# Fitting a nanobody to a putative phosphoglycerate mutase

How does a binder cover tryptophan and leucine side chains while satisfying the acids, amides and backbone groups around them? That is the problem posed by a patch of loop and helix on a putative phosphoglycerate mutase from Pirellulaceae.

Target sequence: MNTHTLQNRFYVLRHGQSTANEQSLIASSPAVAINDYGLTAAGREQVRRSIASNRDNLGTITRVVTSDFCRTRQTAEIASDLLNAPIQSARELRERFFGSWDEQSNANYQTVWDADAQDASHQLWGVESVQSVSKRMLGFLREIDLASEGKTYLFVSHGDPLQILITAFAGKDLRHHQQIRSLETAEIRSLA

Starting nanobody: EVQLVESGGGLVQTGGSLRLSCTASGSISSIKGMGWYRQVPGTQYELVAGIINTGNAHYEDSVKGRFTISRDNAKNTLYLQMNSLKPEDTGMYYCAGLDARDKKLSWGQGTQVTVSS

A model of the two together, with the target as the first chain:
């Protein structure tokens, strides 16, 4: 059961396939990923198809709100064009920082998730804690929701932040954010 | 369950050096990633340096170029070489890691580093 009541509708969108996904790398640092690791050609097509197949469910989108990473900005530009909605950038929607694992094989996400399952506040290897990600993601959602009513927003972000947001919004244990069905690249999901 | 014990802390003057050691009770080779963390009383701990099994290291900005993290699997030991120490490096230093075999998170008890002006 949803533990929060929203005045607006929110959809979330994970960015399309990026060159980091294609290379099986973790790309989590703003220093690199703001300008690098953009969408592949396949990733752009994923986003177009995802928007098209969800258009009726989405209705009129008031604003596309996006992480400032290259791959999320490019995803948001496609969504904005197809949905005729303006773009807003929000650092609160950034990818979770993975510390020493940045630019390493994405097979190592499981090592971080195993630690998450034991301690949602851990910052091992310099990772951004699940608690910190939840605070910024859920806090931003509430800030946007309180500023309007009857509007529809599309949040463009990344796998881990969206998994954590969905978990936090549902009032579930943050340690287990990976127990929610994983968002695929370019997947749109209703938050509410 | 792997237990971690830190040593090598102490009192040192500004500009000095210390080498911290973290020794594991079991095989350190099963610990996929390890790191050194520090805490000033009344604050949250912060990463000082992390190292993963491929040798890739990550350092907090304020220690880059002064500190070097390394691990020696044969000796079951993680090291932190701290050079050009400053008073702001003062704090309790902990090592921590995740054992890939049982997925248990382990922390040491800490070793105090005090840098006098």
């Amino acid at each position: 059961m949803n533990t929060h009541t929203l005045q607006n509708r929110f959809y979330v969108l994970r960015h399309g396939q990026s060159t980091a996904n294609e290379q099986s790398l973790i790309a989590s640092s703003p220093a690199v990923a703001i300008n690098d690791y953009g969408l592949t050609a396949a990733g752009r097509e994923q986003v177009r198809r995802s928007i098209a197949s969800n258009r009726d469910n989405l209705g009129t989108i008031t604003r596309v709100v996006t992480s400032d990473f290259c791959r999320t900005r490019q995803t948001a530009e496609i969504a904005s064009d197809l949905l005729n909605a303006p773009i807003q950038s929000a650092r609160e929607l950034r990818e979770r920082f993975f510390g020493s694992w940045d630019e390493q094989s994405n097979a190592n996400y499981q090592t971080v998730w195993d630690a998450d399952a034991q301690d949602a506040s851990h910052q091992l290897w310099g990772v951004e804690s699940v608690q910190s990600v939840s605070k910024r993601m859920l806090g931003f959602l509430r800030e946007i929701d309180l500023a309007s009513e009857g509007k529809t927003y599309l949040f463009v972000s990344h796998g881990d932040p969206l998994q954590i947001l969905i978990t936090a919004f549902a009032g579930k244990d943050l340690r287990h954010h990976q127990q929610i069905r994983s968002l695929e690249t370019a997947e749109i999901r209703s938050l509410a | 369950e792997v237990q971690l014990v830190e040593s090598g802390g102490g009192l040192v003057q500004t500009g000095g050096s210390l080498r911290l050691s973290c020794t594991a009770s079991g095989s350190i080779s099963s610990i996929k990633g390890m790191g050194w963390y520090r805490q000033v009383p009344g604050t949250q701990y912060e990463l000082v340096a992390g190292i993963i099994n491929t040798g890739n290291a990550h350092y907090e900005d304020s220690v880059k170029g002064r500190f070097t993290i390394s691990r020696d699997n044969a000796k079951n030991t993680l090291y932190l070489q701290m050079n050009s120490l400053k008073p702001e490096d003062t704090g309790m230093y902990y090592c921590a890691g995740l054992d890939a075999r049982d997925k248990k998170l382990s922390w040491g008890q800490g070793t105090q580093v005090t840098v006098s002006s």

All structures and binding outcomes here are computed rather than measured. Numbering is sequential along each chain, with no antibody scheme. Every swap is made in the best binder so far, called the incumbent.

At the start, binder K32 and I52 pack against target W101, while binder L98, in CDR3, meets target T111, A115 and W125. Binder Y37, L105 and W107 gather around target L124, and binder K103 forms a salt bridge with target D114.

## Design 1: I52N, L98V, L105F

Together, I52N, L98V and L105F hurt predicted binding badly. The variant has no reliable pose, so any explanation rests on the old contacts. Asparagine is more polar against target W101, valine may fall short of target W125, and phenylalanine may crowd target Q118 and L124. The start remains the incumbent.

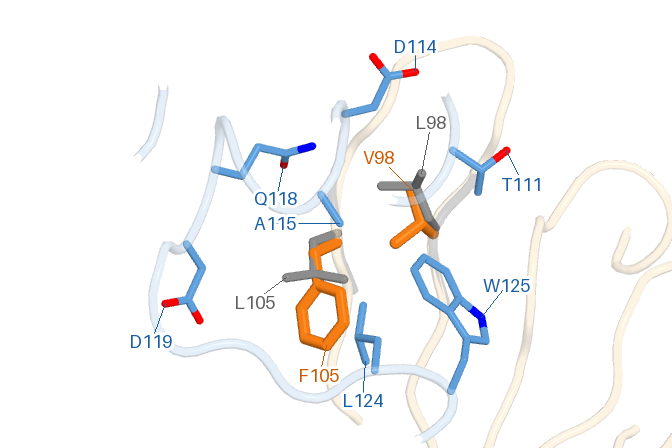
L105F and L98V on the earlier pose near target Q118, L124 and W125, with old side chains gray, new ones orange and target residues blue. Throughout, dashed lines are the polar contacts of just the one model drawn; some don't hold up in repeat predictions, and the text doesn't count them.

## Design 2: K32Q, G50F, L98I

For K32Q, G50F and L98I, the computed verdict is a loss. Binder K32 had hydrogen-bonded to target N108, and binder G50 had only grazed target S100. No new pose is dependable, but a ring may not fit where glycine sat, and isoleucine's branching may disturb packing on target W125.

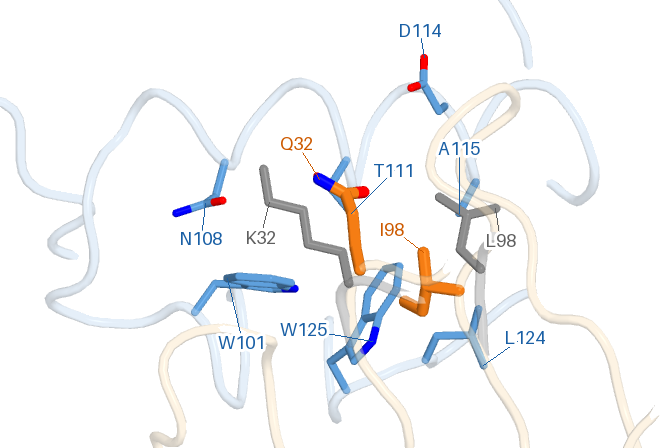
L98I and K32Q on the earlier pose, beside target W101, N108 and W125.

## Design 3: G50L, A96F, K104Q

Built into the incumbent, G50L, A96F and K104Q loosen predicted binding. The original residues make only glancing contact with target S100, L124 and Q118, respectively. Light contact need not mean spare room, and the larger leucine and phenylalanine may clash, although the pose is too uncertain to tell.

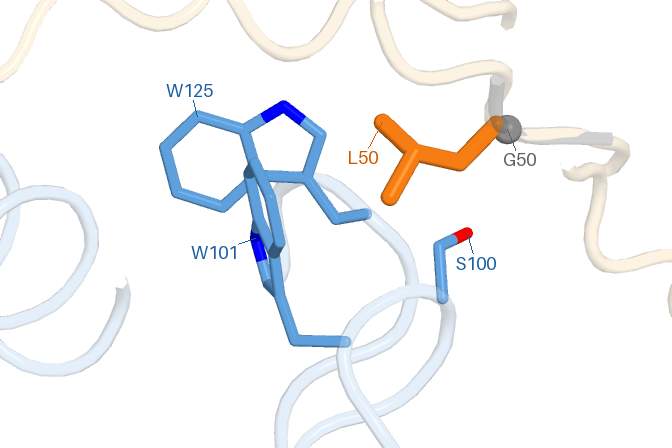
G50L on the earlier pose, near target S100, W101 and W125.

## Design 4: A96V, K103R, L105N

The A96V, K103R, L105N variant is predicted to bind far less strongly than the incumbent, and cannot be placed with confidence. Arginine could in principle keep the salt bridge to target D114, whereas asparagine removes a nonpolar partner of target L124. That makes L105N a plausible but unproven cause.

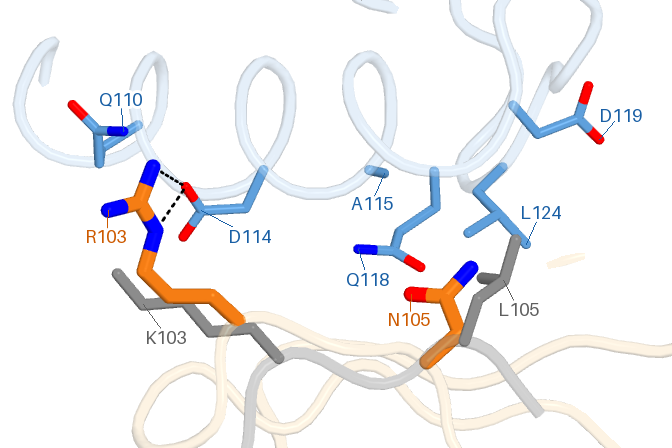
L105N and K103R with target D114, Q118 and L124.

## Design 5: K32T, G33P, I52A

The K32T, G33P and I52A swaps sharply hurt modelled binding and leave the pose unresolved. Both K32T and I52A shorten side chains that lay against target W101, which may uncover its ring. Proline also constrains the backbone where binder G33 hydrogen-bonded to target W125.

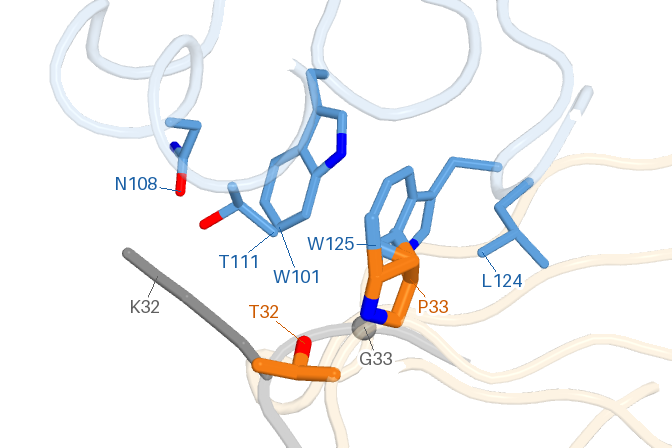
K32T and G33P with target W101, N108 and W125.

## Design 6: G33I, I52K, L98P

The predicted verdict on G33I, I52K and L98P is a large loss. No trustworthy pose emerges, and each swap is suspect. Isoleucine adds bulk near target W125, lysine puts charge beside target W101, and proline may bend CDR3 away from target T111 and A115.

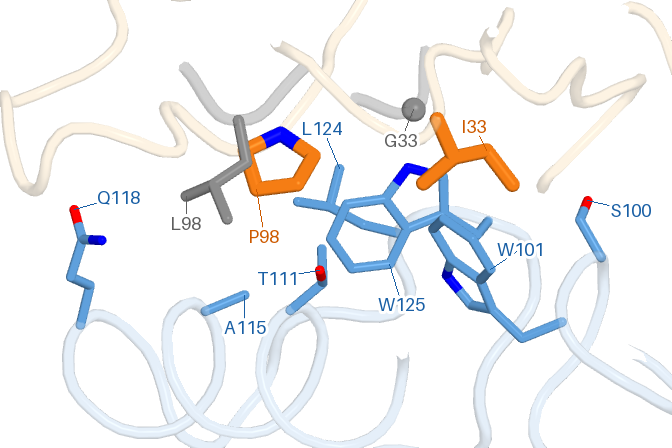
L98P and G33I on the earlier pose, near target T111, A115 and W125.

## Design 7: K32F, I52R, A96G

Introduced together, K32F, I52R and A96G greatly loosen predicted binding. Phenylalanine cannot make lysine's hydrogen bond to target N108, arginine may fit poorly against target W101 and Q104, and glycine may slacken CDR3. Without a settled pose, these remain inferences.

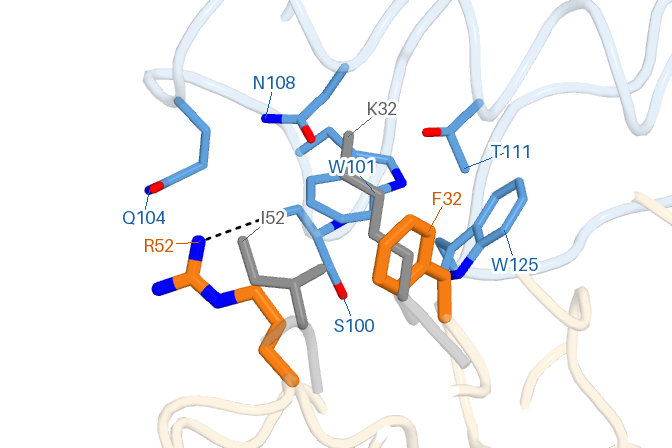
I52R and K32F with target W101, Q104 and N108.

## Design 8: K32T, G33P, K103L

With K32T, G33P and K103L, the nanobody is expected to bind far less strongly than the incumbent. Its placement is uncertain, but leucine cannot form a salt bridge with target D114. The CDR1 swaps repeat those of design 5, so their effects remain entangled.

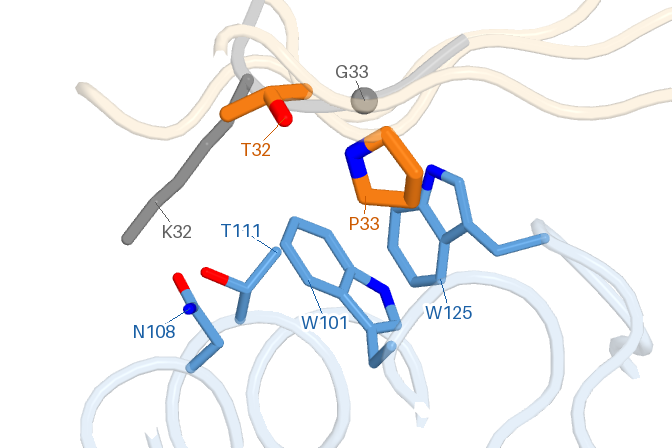
K32T and G33P on the earlier pose, beside target W101, N108 and W125.

## Design 9: L98F

The L98F swap is about neutral for predicted binding. The ring keeps leucine's contacts with target T111, A115 and W125 and also reaches D114. However, binder L47 leaves target G126, and binder L105 loses its backbone hydrogen bond to target Q118. These changes may cancel, and the start stays the incumbent.

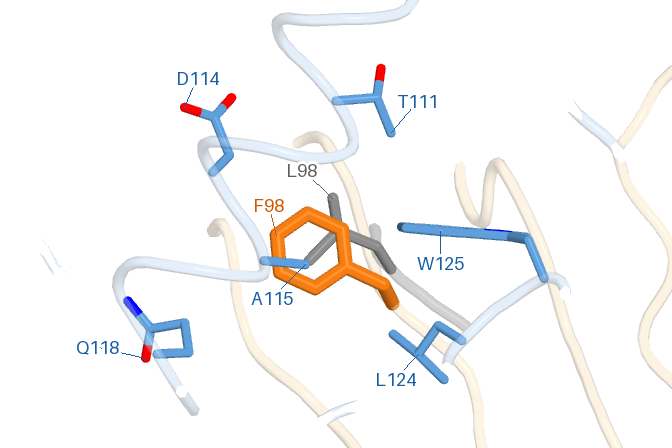
L98F among target T111, D114, A115 and W125.

## Design 10: L105E

For L105E alone, the computed verdict is a large loss. Leucine had packed against target Q118 and L124, and the variant finds no convincing pose. A carboxylate probably suits this spot poorly, since it is costly to strip of water and gains little from a neighbouring leucine.

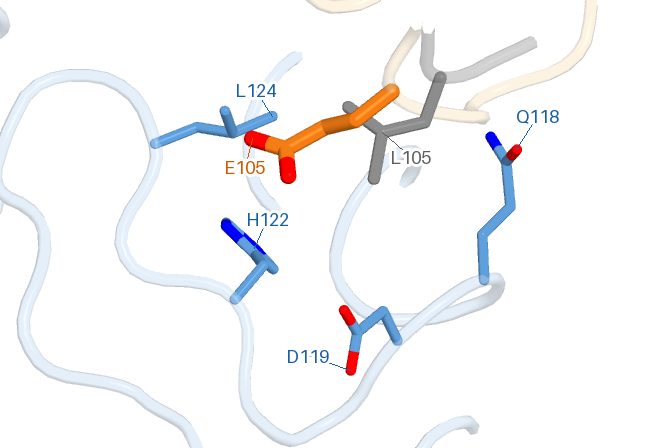
L105E on the earlier pose, near target Q118, D119, H122 and L124.

## Design 11: M34S, I52A, L98F

Engineered into the incumbent, M34S, I52A and L98F tighten predicted binding. Binder F98 now spans target T111, D114, A115, L124 and W125. Binder A52 keeps target W101 and trades Q104 for S100, while binder S34, like the methionine before it, only brushes target W125. Backbone hydrogen bonds from binder G33 and L105 are lost.

Since L98F alone is neutral, the gain appears to need one or both smaller residues, perhaps because they let the loops settle closer. All three swaps carry forward.

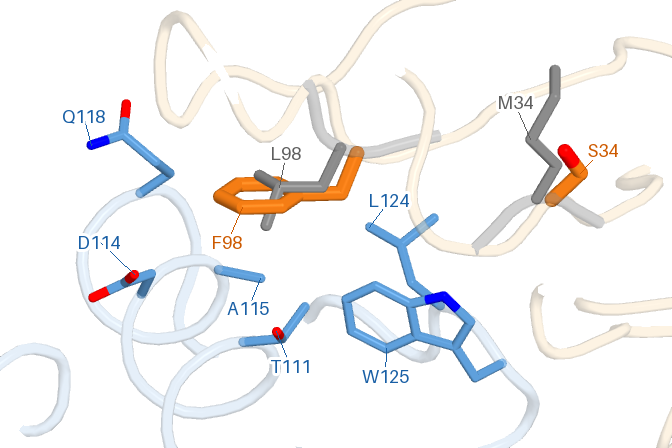
L98F and M34S with target D114, A115, L124 and W125.

## Design 12: G33P, N53D, F98Y

The G33P, N53D, F98Y variant is predicted to bind more strongly than the incumbent, and replaces it. Binder D53 rests against target W101, which asparagine scarcely reached. Binder Y98 gives up target T111 but hydrogen-bonds to the backbone of target D114. Binder P33 makes no stable contact, so any contribution may come through loop shape.

Elsewhere, binder S34, N56 and L105 gain packing on target W125, Q104 and H122, respectively. Binder K32 loses contacts with target T111 and W125, as does binder Y37 with target L124. No single swap can claim the credit.

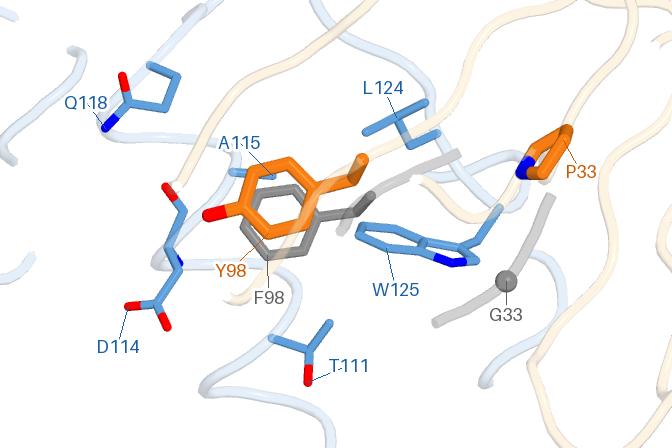
F98Y and G33P with target T111, D114 and W125.

## Design 13: N56S

The N56S swap hurts predicted binding. Serine keeps the hydrogen bond to the backbone of target S100 but no longer reaches target Q104. Binder S34 also loses its packing on target W125, although binder H58 gains target G126. Asparagine's extra length seems to matter, and it stays.

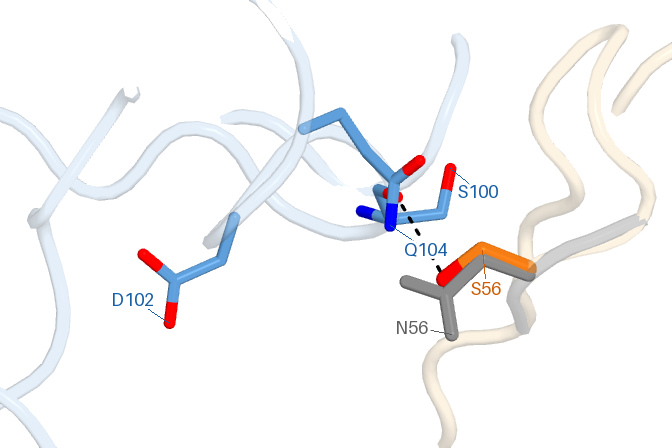
N56S beside target S100, D102 and Q104.

## Design 14: I51V, Y98V, K103R

The modelled verdict on I51V, Y98V and K103R is a large loss, with no credible pose. Binder I51 and K103 hardly touch the target in the incumbent, whereas binder Y98 covers target D114, A115, L124 and W125. Losing that ring is the likeliest cause, though it is not tested alone.

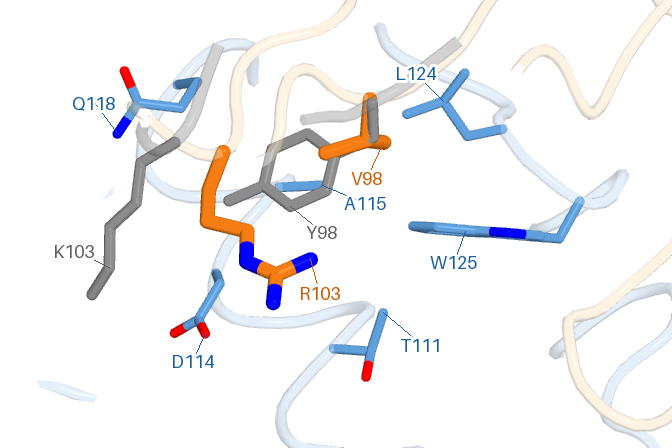
Y98V and K103R on the earlier pose, near target D114, L124 and W125.

## Design 15: A52T

Placed in the incumbent, A52T loosens predicted binding. Threonine still packs against target S100 and W101 but lacks alanine's backbone hydrogen bond to S100. Binder D53 leaves target W101, and binder T54 and N56 lose target Q104.

New backbone hydrogen bonds from binder G50 and H58 to target S100, and packing of binder K103 on target D114, do not compensate. The branched side chain probably shifts CDR2, and alanine is retained.

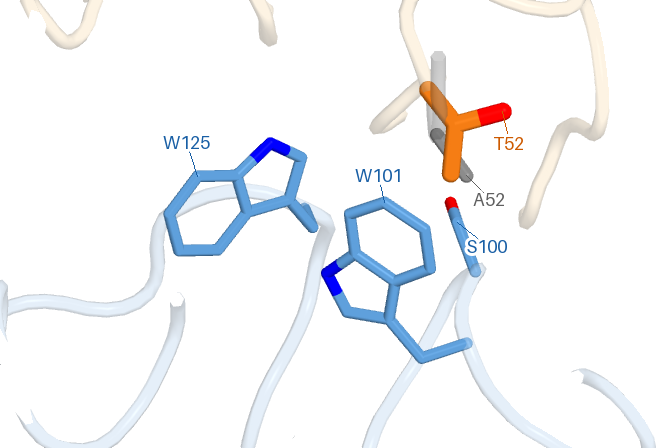
A52T with target S100, W101 and W125.

## Design 16: Y98F

The Y98F variant is computed to bind more strongly than the incumbent, and takes its place. Removing the hydroxyl sacrifices the hydrogen bond to the backbone of target D114. In return, the ring regains target T111, and binder K103 packs against target D114.

That hydrogen bond may not have repaid the cost of burying a polar group. The result also suggests that design 12 owes its gain to G33P, N53D or both.

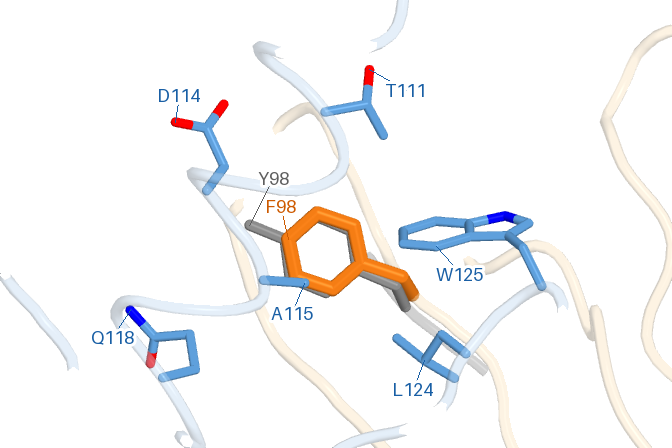
Y98F among target T111, D114, A115, L124 and W125.

## Design 17: G50N

The G50N swap severely hurts predicted binding and is not kept. Glycine lies in light contact with target S100, W125 and G126, and the variant has no reliable pose. Designs with phenylalanine or leucine here also lose, which suggests there is little room for a side chain.

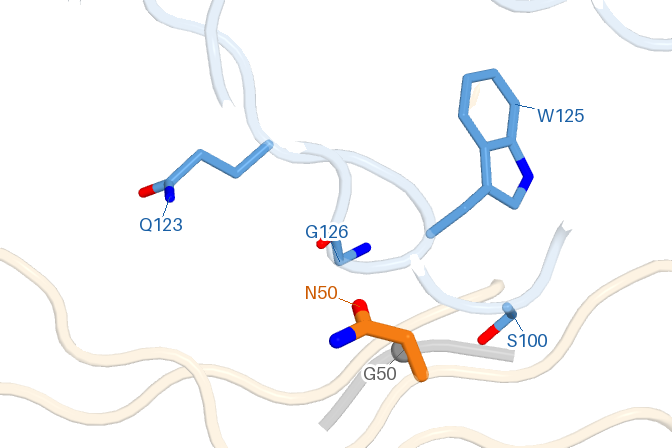
G50N near target S100, Q123, W125 and G126.

## What this target wants from a binder

Design 16 is the best overall. It carries G33P, M34S, I52A, N53D and L98F, has a confidently modelled interface, and is predicted to bind far better than the start.

Final sequence: EVQLVESGGGLVQTGGSLRLSCTASGSISSIKPSGWYRQVPGTQYELVAGIADTGNAHYEDSVKGRFTISRDNAKNTLYLQMNSLKPEDTGMYYCAGFDARDKKLSWGQGTQVTVSS

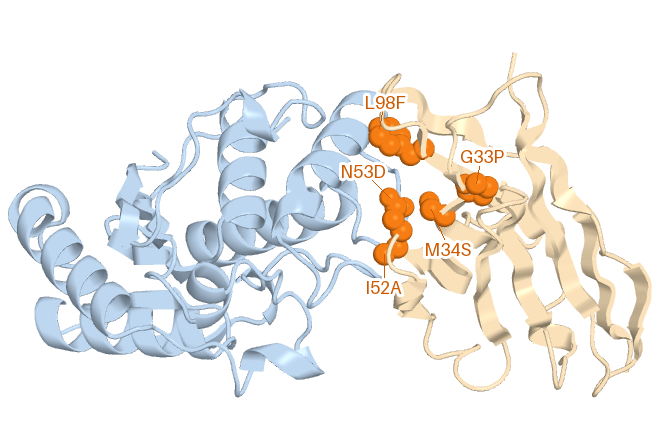
The whole final complex, with the target pale blue, the binder pale orange and side chains that differ from the start as orange spheres.

The predictions favor a large nonpolar side chain at binder position 98, bridging the target's helical T111, D114 and A115 and its loop residues L124 and W125. Phenylalanine beats tyrosine there, although in the starting binder it only matches leucine. Nearby, the favored binder keeps hydrophobic L105 against target H122 and L124, and positive K103 paired with target D114.

In CDR2, the predictions favor glycine at 50, alanine at 52 and asparagine at 56. Together with binder D53, T54 and H58, these fit the target loop from F97 to Q104. Binder S34, Y37 and L47 complete the interface at target W125, Q123 and G126, though none is tested alone.

The swaps to avoid, on these predictions, add a side chain at binder position 50, put threonine at 52, shorten 56 or bring negative charge to 105. Shrinking 98 also looks unfavorable, although that evidence comes only from combined swaps.